Researcher: The target is a translation elongation factor EFTu/EF1A C-terminal domain-containing protein from Nonomuraea.

Target sequence: MSKMDDFQGDQRRLLREMLTSGEPHFEVRLTLVKTEEGGRQGRIVHGYRPQLWIGQRLASGDMIHWDSRLYPRSDRGIKPGETGKALMFLLSLPSAVLQVGEHLEFYEGRRRVAIGEVLSAVNLP

Starting minibinder: MENFYNFAEDGIFYIYKGDDLIPLVTAKLSEFDSKEELVKYANTKLSKKGYRAFLNKYGFIEVERIQ

Backbone model:
């Protein structure tokens, strides 16, 4: 029997272990922009790395984006037009900058792919 | 845009770059005994394009551009 028969179960286990390790910074609620409204063609899955925007701009007016990594709670991910919960790492932005209730936007280049809200700080000191 | 992602559905493993419609890699999961062997296979395809797959410190598969 192939060890890869339960790839999804392994992914769920890894997500649980990640939570207990104290590494994810926040849990967020995400709503993906519908494909027909300019969003992604496909779902987001564990390890998705969009650009986070929290309303910051340079003097030029250009958005200041931050690297993020998202792990949907659902092992099936989140499809365009759907709402779901995810764990979020902030690779370059200190976690203490974001507050519970903070409104979030996620981008791939100039395209907004999701909106969201900080639900909780998963690994508070 | 160098946003990579991977997932499995119906026994097929996929690696995509950004919002491309054609995956960089597809693989039947049943043909592999471990994630390490799957990653090795993926790298036979990815290296030709200047990318590399690996297992990160949490055990998730990631892809990056070879420097």
């Amino acid at each position: 029997m192939s060890k890869m028969d339960d790839f999804q179960g392994d992914q769920r286990r890894l997500l649980r272990e990640m939570l207990t390790s104290g590494e994810p910074h926040f849990e967020v609620r995400l709503t993906l922009v519908k494909t027909e409204e300019g969003g992604r063609q496909g779902r987001i899955v564990h390890g998705y790395r969009p650009q986070l925007w929290i309303g910051q701009r340079l003097a030029s007016g250009d958005m200041i984006h931050w690297d993020s990594r998202l792990y949907p709670r659902s092992d099936r991910g989140i499809k365009p037009g759907e709402t779901g919960k995810a764990l979020m790492f902030l690779l370059s932005l200190p976690s203490a900058v974001l507050q519970v209730g903070e409104h979030l936007e996620f981008y791939e280049g100039r395209r907004r792919v999701a909106i969201g809200e900080v639900l909780s700080a998963v690994n508070l000191p | 845009m160098e946003n990579f992602y991977n997932f499995a559905e119906d026994g097929i493993f996929y690696i995509y770059k950004g919002d491309d419609l054609i995956p960089l890699v597809t693989a039947k999961l049943s043909e592999f005994d471990s994630k390490e062997e799957l990653v090795k296979y993926a790298n036979t395809k990815l290296s030709k394009k200047g990318y590399r797959a690996f297992l990160n410190k949490y055990g998730f598969i990631e892809v990056e551009r070879i420097q």

Modeller: Every structure and outcome here comes from prediction, with no binding measured.

Researcher: Does K35→R make this a better binder?

Modeller: Yes, it is predicted to, and it becomes the baseline. In the binder's first helix, K35 lies against target M4, forms a salt bridge with D10 and hydrogen-bonds to Q11. Arginine keeps all that and also reaches target F7 and L14. Its broad, flat tip probably covers more hydrophobic surface while still supplying the charge. Elsewhere, binder D19 gains a salt bridge to target R40, and binder L38 eases away from M4.

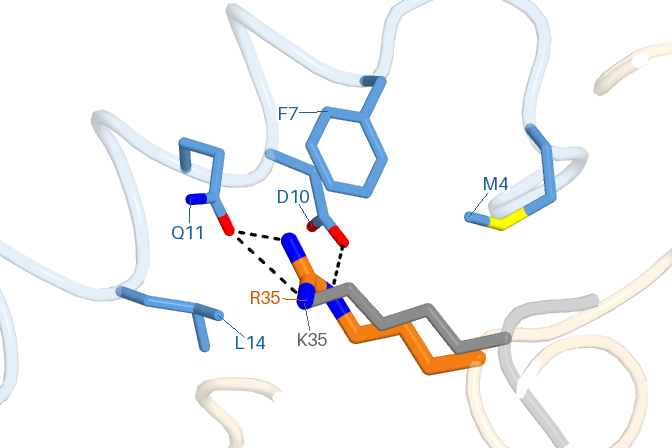
K35→R beside target M4, F7, D10, Q11 and L14, with the old side chain gray, the new one orange and target residues blue. The close-ups each come from a single predicted structure, whose polar contacts are dashed; the text follows the consensus of the predictions, so the two can differ.

Researcher: Would the N3→Y/R35→Q variant bind less well than the baseline?

Modeller: Yes, far less well in the prediction, which finds no reliable placement for it. In the baseline, N3 on the binder's first strand rests on target Y48 and hydrogen-bonds to E108. Tyrosine is much bulkier, while glutamine at 35 is shorter than arginine and cannot form the salt bridge to target D10. Either change could be responsible.

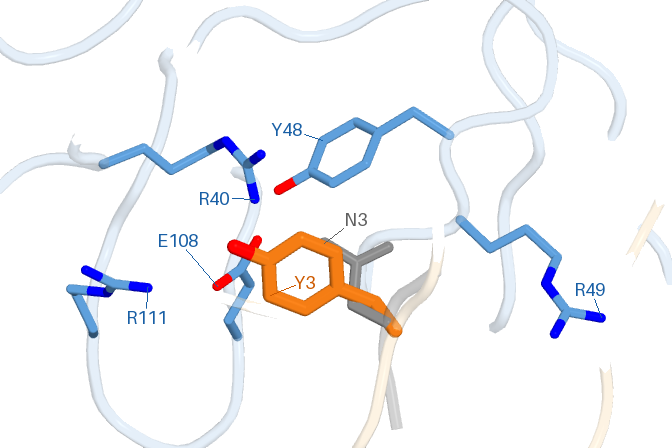
N3→Y laid onto the baseline pose, with target R40, Y48, R49, E108 and R111.

Researcher: Does F13→Q/D19→N weaken or strengthen the binder's grip?

Modeller: It greatly weakens the predicted grip, leaving the binding mode uncertain. F13, on the binder's second strand, packs against target F7, and glutamine is a polar substitute for that ring. The binder's loop residue D19 pairs with target R40 and R111, salt bridges that neutral asparagine cannot make. The two effects can't be separated here.

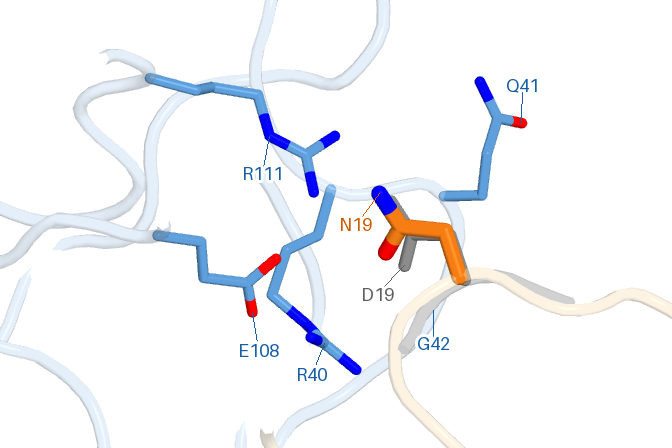
D19→N placed on the baseline pose, near target R40, Q41, G42, E108 and R111.

Researcher: Is E2→F/D19→E likely to gain or lose affinity?

Modeller: Likely neither. Predicted affinity holds, and the baseline stays. Binder E2 only grazes target R49, and phenylalanine finds no lasting contact. Glutamate at 19 keeps the salt bridge to target R111 and the hydrogen bond to the Q41 backbone. It loses R40, but also no longer sits near the like charge of target E108, so the changes may offset each other.

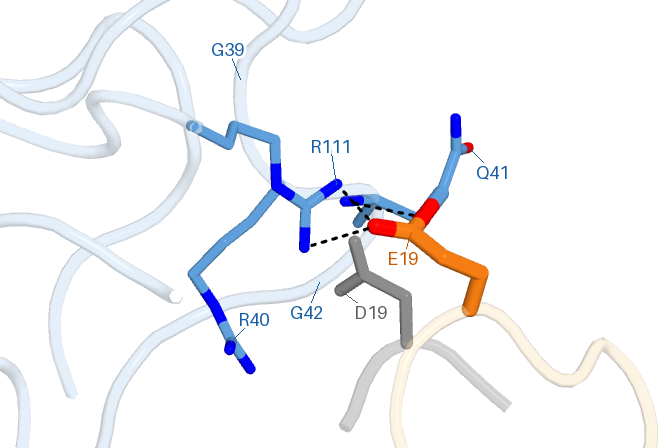
D19→E with target G39, R40, Q41, G42 and R111.

Researcher: Does A8→E/R35→L improve the binder?

Modeller: No, it is predicted to be much worse, with no dependable docking. A8, on the binder's first strand, sits against target F7 and hydrogen-bonds through its backbone to Q8. Glutamate would bring bulk and charge next to that aromatic ring. Leucine at 35 is hydrophobic, but cannot replace arginine's bonds to target D10 and Q11. Both may contribute.

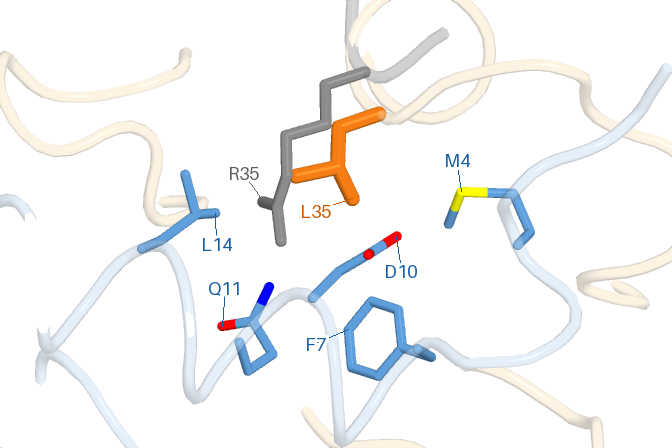
R35→L among target M4, F7, D10, Q11 and L14.

Researcher: Would N3→D/A8→N/K57→Q bind less well than the baseline?

Modeller: Yes, far less well, as modelled, and its position on the target is unresolved. Aspartate at 3 would put a negative charge by target E108, where asparagine makes a hydrogen bond. Asparagine at 8 is larger and more polar than the alanine against target F7. Glutamine removes the salt bridge from the binder's loop residue K57 to target E23. Any of these could hurt.

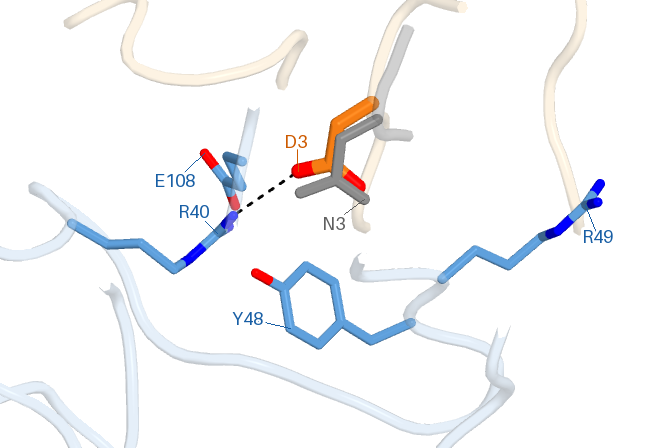
N3→D with target R40, Y48, R49 and E108.

Researcher: Does L29→F/S34→W loosen or tighten the hold on the target?

Modeller: It loosens the predicted hold severely, and no convincing complex forms. Both are binder loop positions: L29 nestles against target M4 and F7, and S34 just brushes M4. Large aromatic rings may overcrowd this patch, though neither mutation is seen alone.

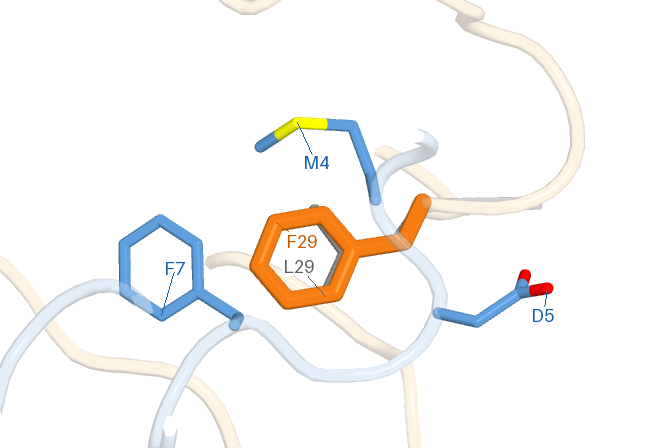
L29→F overlaid on the baseline pose, beside target M4, D5 and F7.

Researcher: Should F60→Y gain or lose affinity?

Modeller: It is expected to lose a great deal, with no trustworthy pose. F60, on the binder's fifth strand, is surrounded by target Q11, L14, L15, M18, H46 and Y71. Tyrosine adds only a hydroxyl, so I infer that this largely hydrophobic pocket lacks the room or a hydrogen-bonding partner for it.

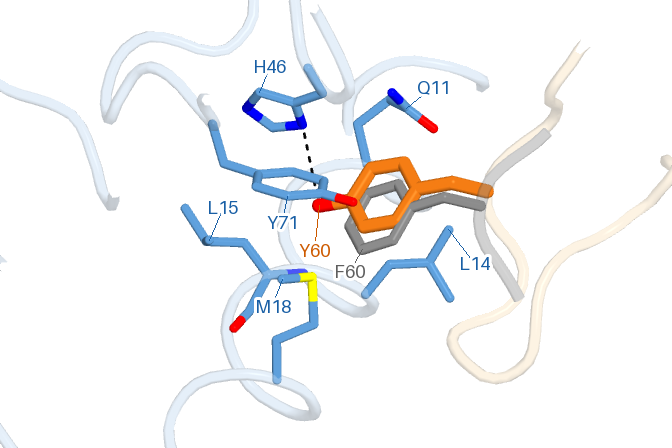
F60→Y with target Q11, L14, L15, M18, H46 and Y71.

Researcher: Does R35→I make a better binder?

Modeller: No, a worse one by prediction, and its placement is uncertain. Short, branched isoleucine cannot bond to target D10 or Q11 as arginine does. Together with the glutamine and leucine variants, this suggests that position 35 needs reach and positive charge as well as hydrophobic contact.

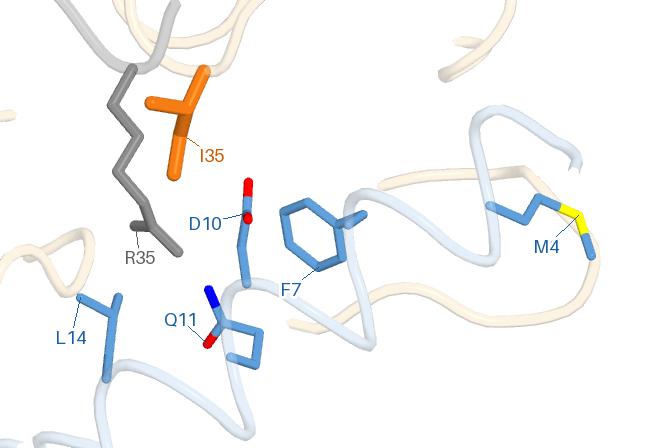
R35→I beside target M4, F7, D10, Q11 and L14.

Researcher: Would F13→K bind less well than the baseline?

Modeller: Yes, the prediction is far poorer, without a settled binding mode. Lysine replaces the ring that meets target F7 with a flexible, charged chain. That probably spoils the hydrophobic packing, as glutamine may have done here earlier, and it could also disturb the binder's fold.

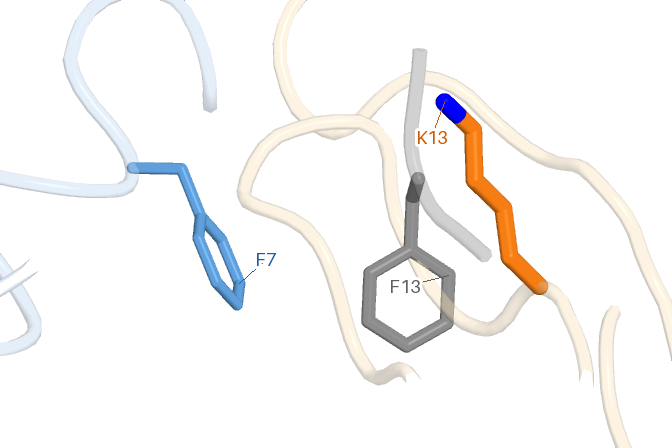
F13→K laid onto the baseline pose, next to target F7.

Researcher: Does L38→K weaken or strengthen the grip?

Modeller: It sharply weakens the modelled grip, and the binder has no clear docking position. L38, in the binder's first helix, makes only glancing contact with target M4 and F7, which hardly explains so large a loss. Perhaps leucine supports the binder's core, or a charge is unwelcome beside that hydrophobic patch.

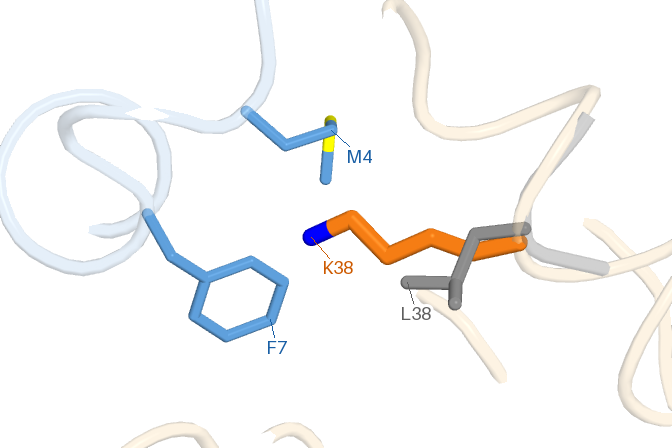
L38→K set on the baseline pose, near target M4 and F7.

Researcher: Is Y5→E likely to gain or lose affinity?

Modeller: Likely to gain, according to the prediction, and it becomes the baseline. Y5, on the binder's first strand, leans on target V45. Glutamate keeps that contact and adds a salt bridge to target R40, so an acid seems to suit this arginine-rich loop. Binder D19 also gains a hydrogen bond to the target G42 backbone, while binder V63 loses its backbone bond to target R49.

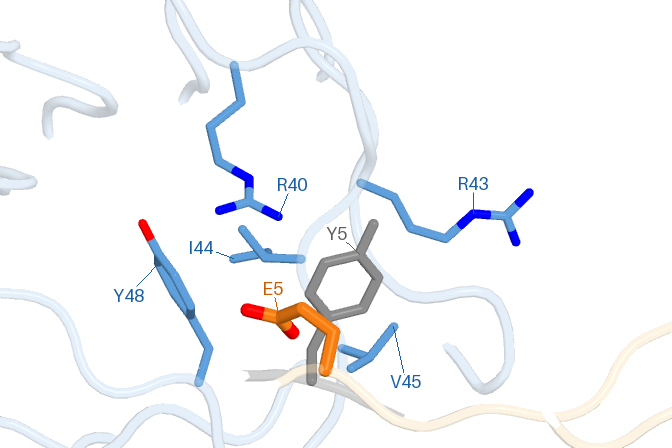
Y5→E with target R40, R43, I44, V45 and Y48.

Researcher: Does F7→M/Y58→M improve on that?

Modeller: No, it is predicted to be far worse, with no credible pose. The binder's own F7, on its first strand, packs against target V45. Its loop residue Y58 lies on target M18 and hydrogen-bonds to E23. Methionine stays hydrophobic but gives up a rigid ring at both positions and the hydroxyl at 58. Which loss matters more is unclear.

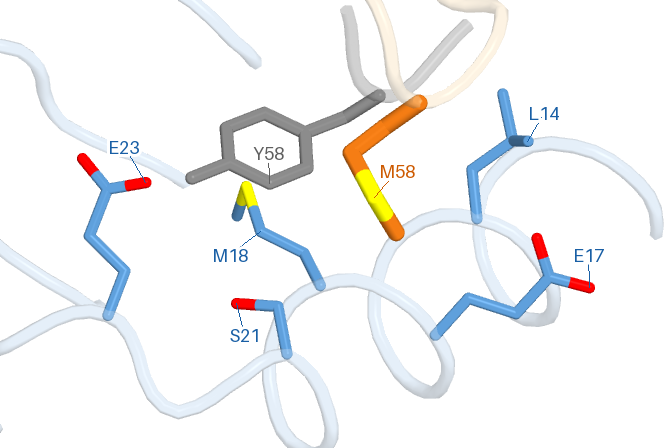
Y58→M overlaid on the baseline pose, with target L14, E17, M18, S21 and E23.

Researcher: Would D19→S/L21→S/E62→N bind less well than the baseline?

Modeller: No, it is predicted to bind better, and all three mutations carry forward. Serine at 19 gives up the salt bridges to target R40 and R111 and the nearby backbone bonds, but still touches Q41. The binder's loop position 21 has no stable target contact with either residue. On its fifth strand, 62 trades a salt bridge with target R69 for a hydrogen bond to the H46 backbone.

The binder's first strand changes partners too. N3 now rests on target R40, and F4 bonds to R40 through its backbone. E5 leaves target R40 and V45 for G42, and A8 loses its bond to target Q8. This rearrangement may explain the gain, but no single mutation can be credited.

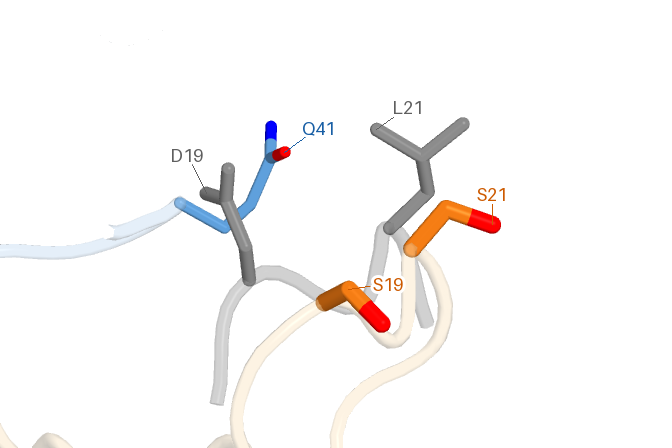
D19→S/L21→S near target Q41, with the old binder laid onto the new pose.

Researcher: Does N6→F weaken or strengthen the grip?

Modeller: It weakens the predicted grip greatly, leaving no well-defined complex. N6, on the binder's first strand, scarcely meets target V45, so the contacts offer little explanation. A bulky ring might disturb how this strand lies against the target.

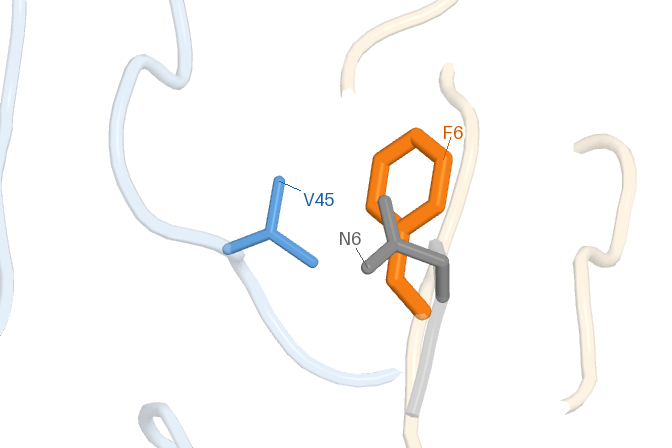
N6→F placed on the baseline pose, beside target V45.

Researcher: Should N3→Y/G18→A gain or lose affinity?

Modeller: It is expected to gain, and it becomes the baseline. Binder N3 touches target R40 and hydrogen-bonds to E108. Tyrosine gives up that bond and packs against target Y48 and E108, plausibly benefiting from its broad ring. In the binder's loop, G18 skims target Q41, and alanine lightly touches R40 and G42 as well. Either could help. N3→Y also appears in the earlier, much poorer variant with R35→Q, which casts suspicion on that glutamine, although the rest of the binder differs too.

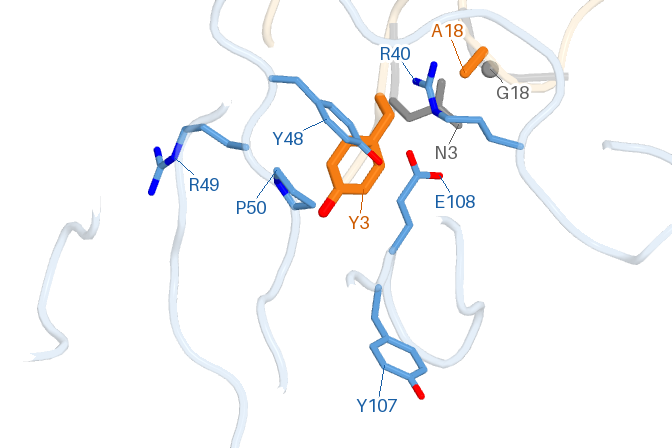
N3→Y/G18→A with target R40, Y48, R49, P50, Y107 and E108.

Researcher: Does Y58→A make it a better binder?

Modeller: No, a far worse one in the prediction. Binder Y58 packs against target M18, E23 and Y71 and hydrogen-bonds to E23, whereas alanine keeps only M18. The binder shifts, and its R35 loses contact with target F7. Tyrosine therefore seems to anchor the pose, which also fits the poor result with methionine here.

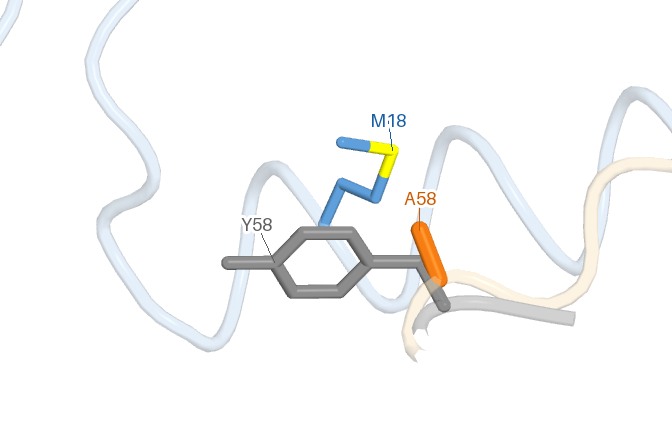
Y58→A beside target M18, with the old binder laid onto the new pose.

Researcher: Which design is best overall?

Modeller: The one carrying N3→Y/Y5→E/G18→A/D19→S/L21→S/K35→R/E62→N. It is predicted to bind far better than the starting design, with a confidently modelled interface.

Final sequence: MEYFENFAEDGIFYIYKASDSIPLVTAKLSEFDSREELVKYANTKLSKKGYRAFLNKYGFINVERIQ

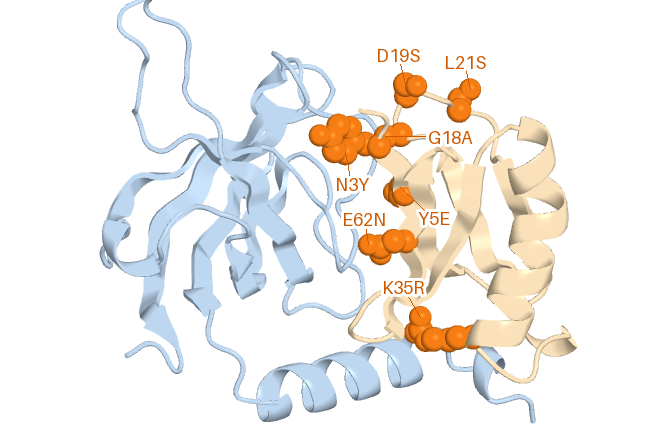
The final complex, with the target pale blue, the binder pale orange and side chains that differ from the start as orange spheres.

Researcher: What does this target want from a binder?

Modeller: The predictions favor hydrophobic cover around target M4 and F7, supplied by binder A8, F13 and L29, with leucine kept at 38. They favor arginine at 35, which joins that packing while bonding to target D10 and Q11. Binder F60 fills the pocket by target L14, L15, H46 and Y71, and binder Y58 covers target M18 and joins K57 in bonding to target E23.

Along the target's loop from R40 to Y48, they favor an acid at binder position 5, which ends up paired with target R43, and backbone-mediated bonds from binder F4 and N62. Tyrosine at 3 fits against target Y48 in the final design, and an acid at 19 proves dispensable there.

They disfavor lysine at binder positions 13 and 38, shorter neutral residues at 35, a hydroxyl on F60, loss of the ring at 58, a bulky ring at 6 and, less certainly, extra bulk at 8, 29 or 34.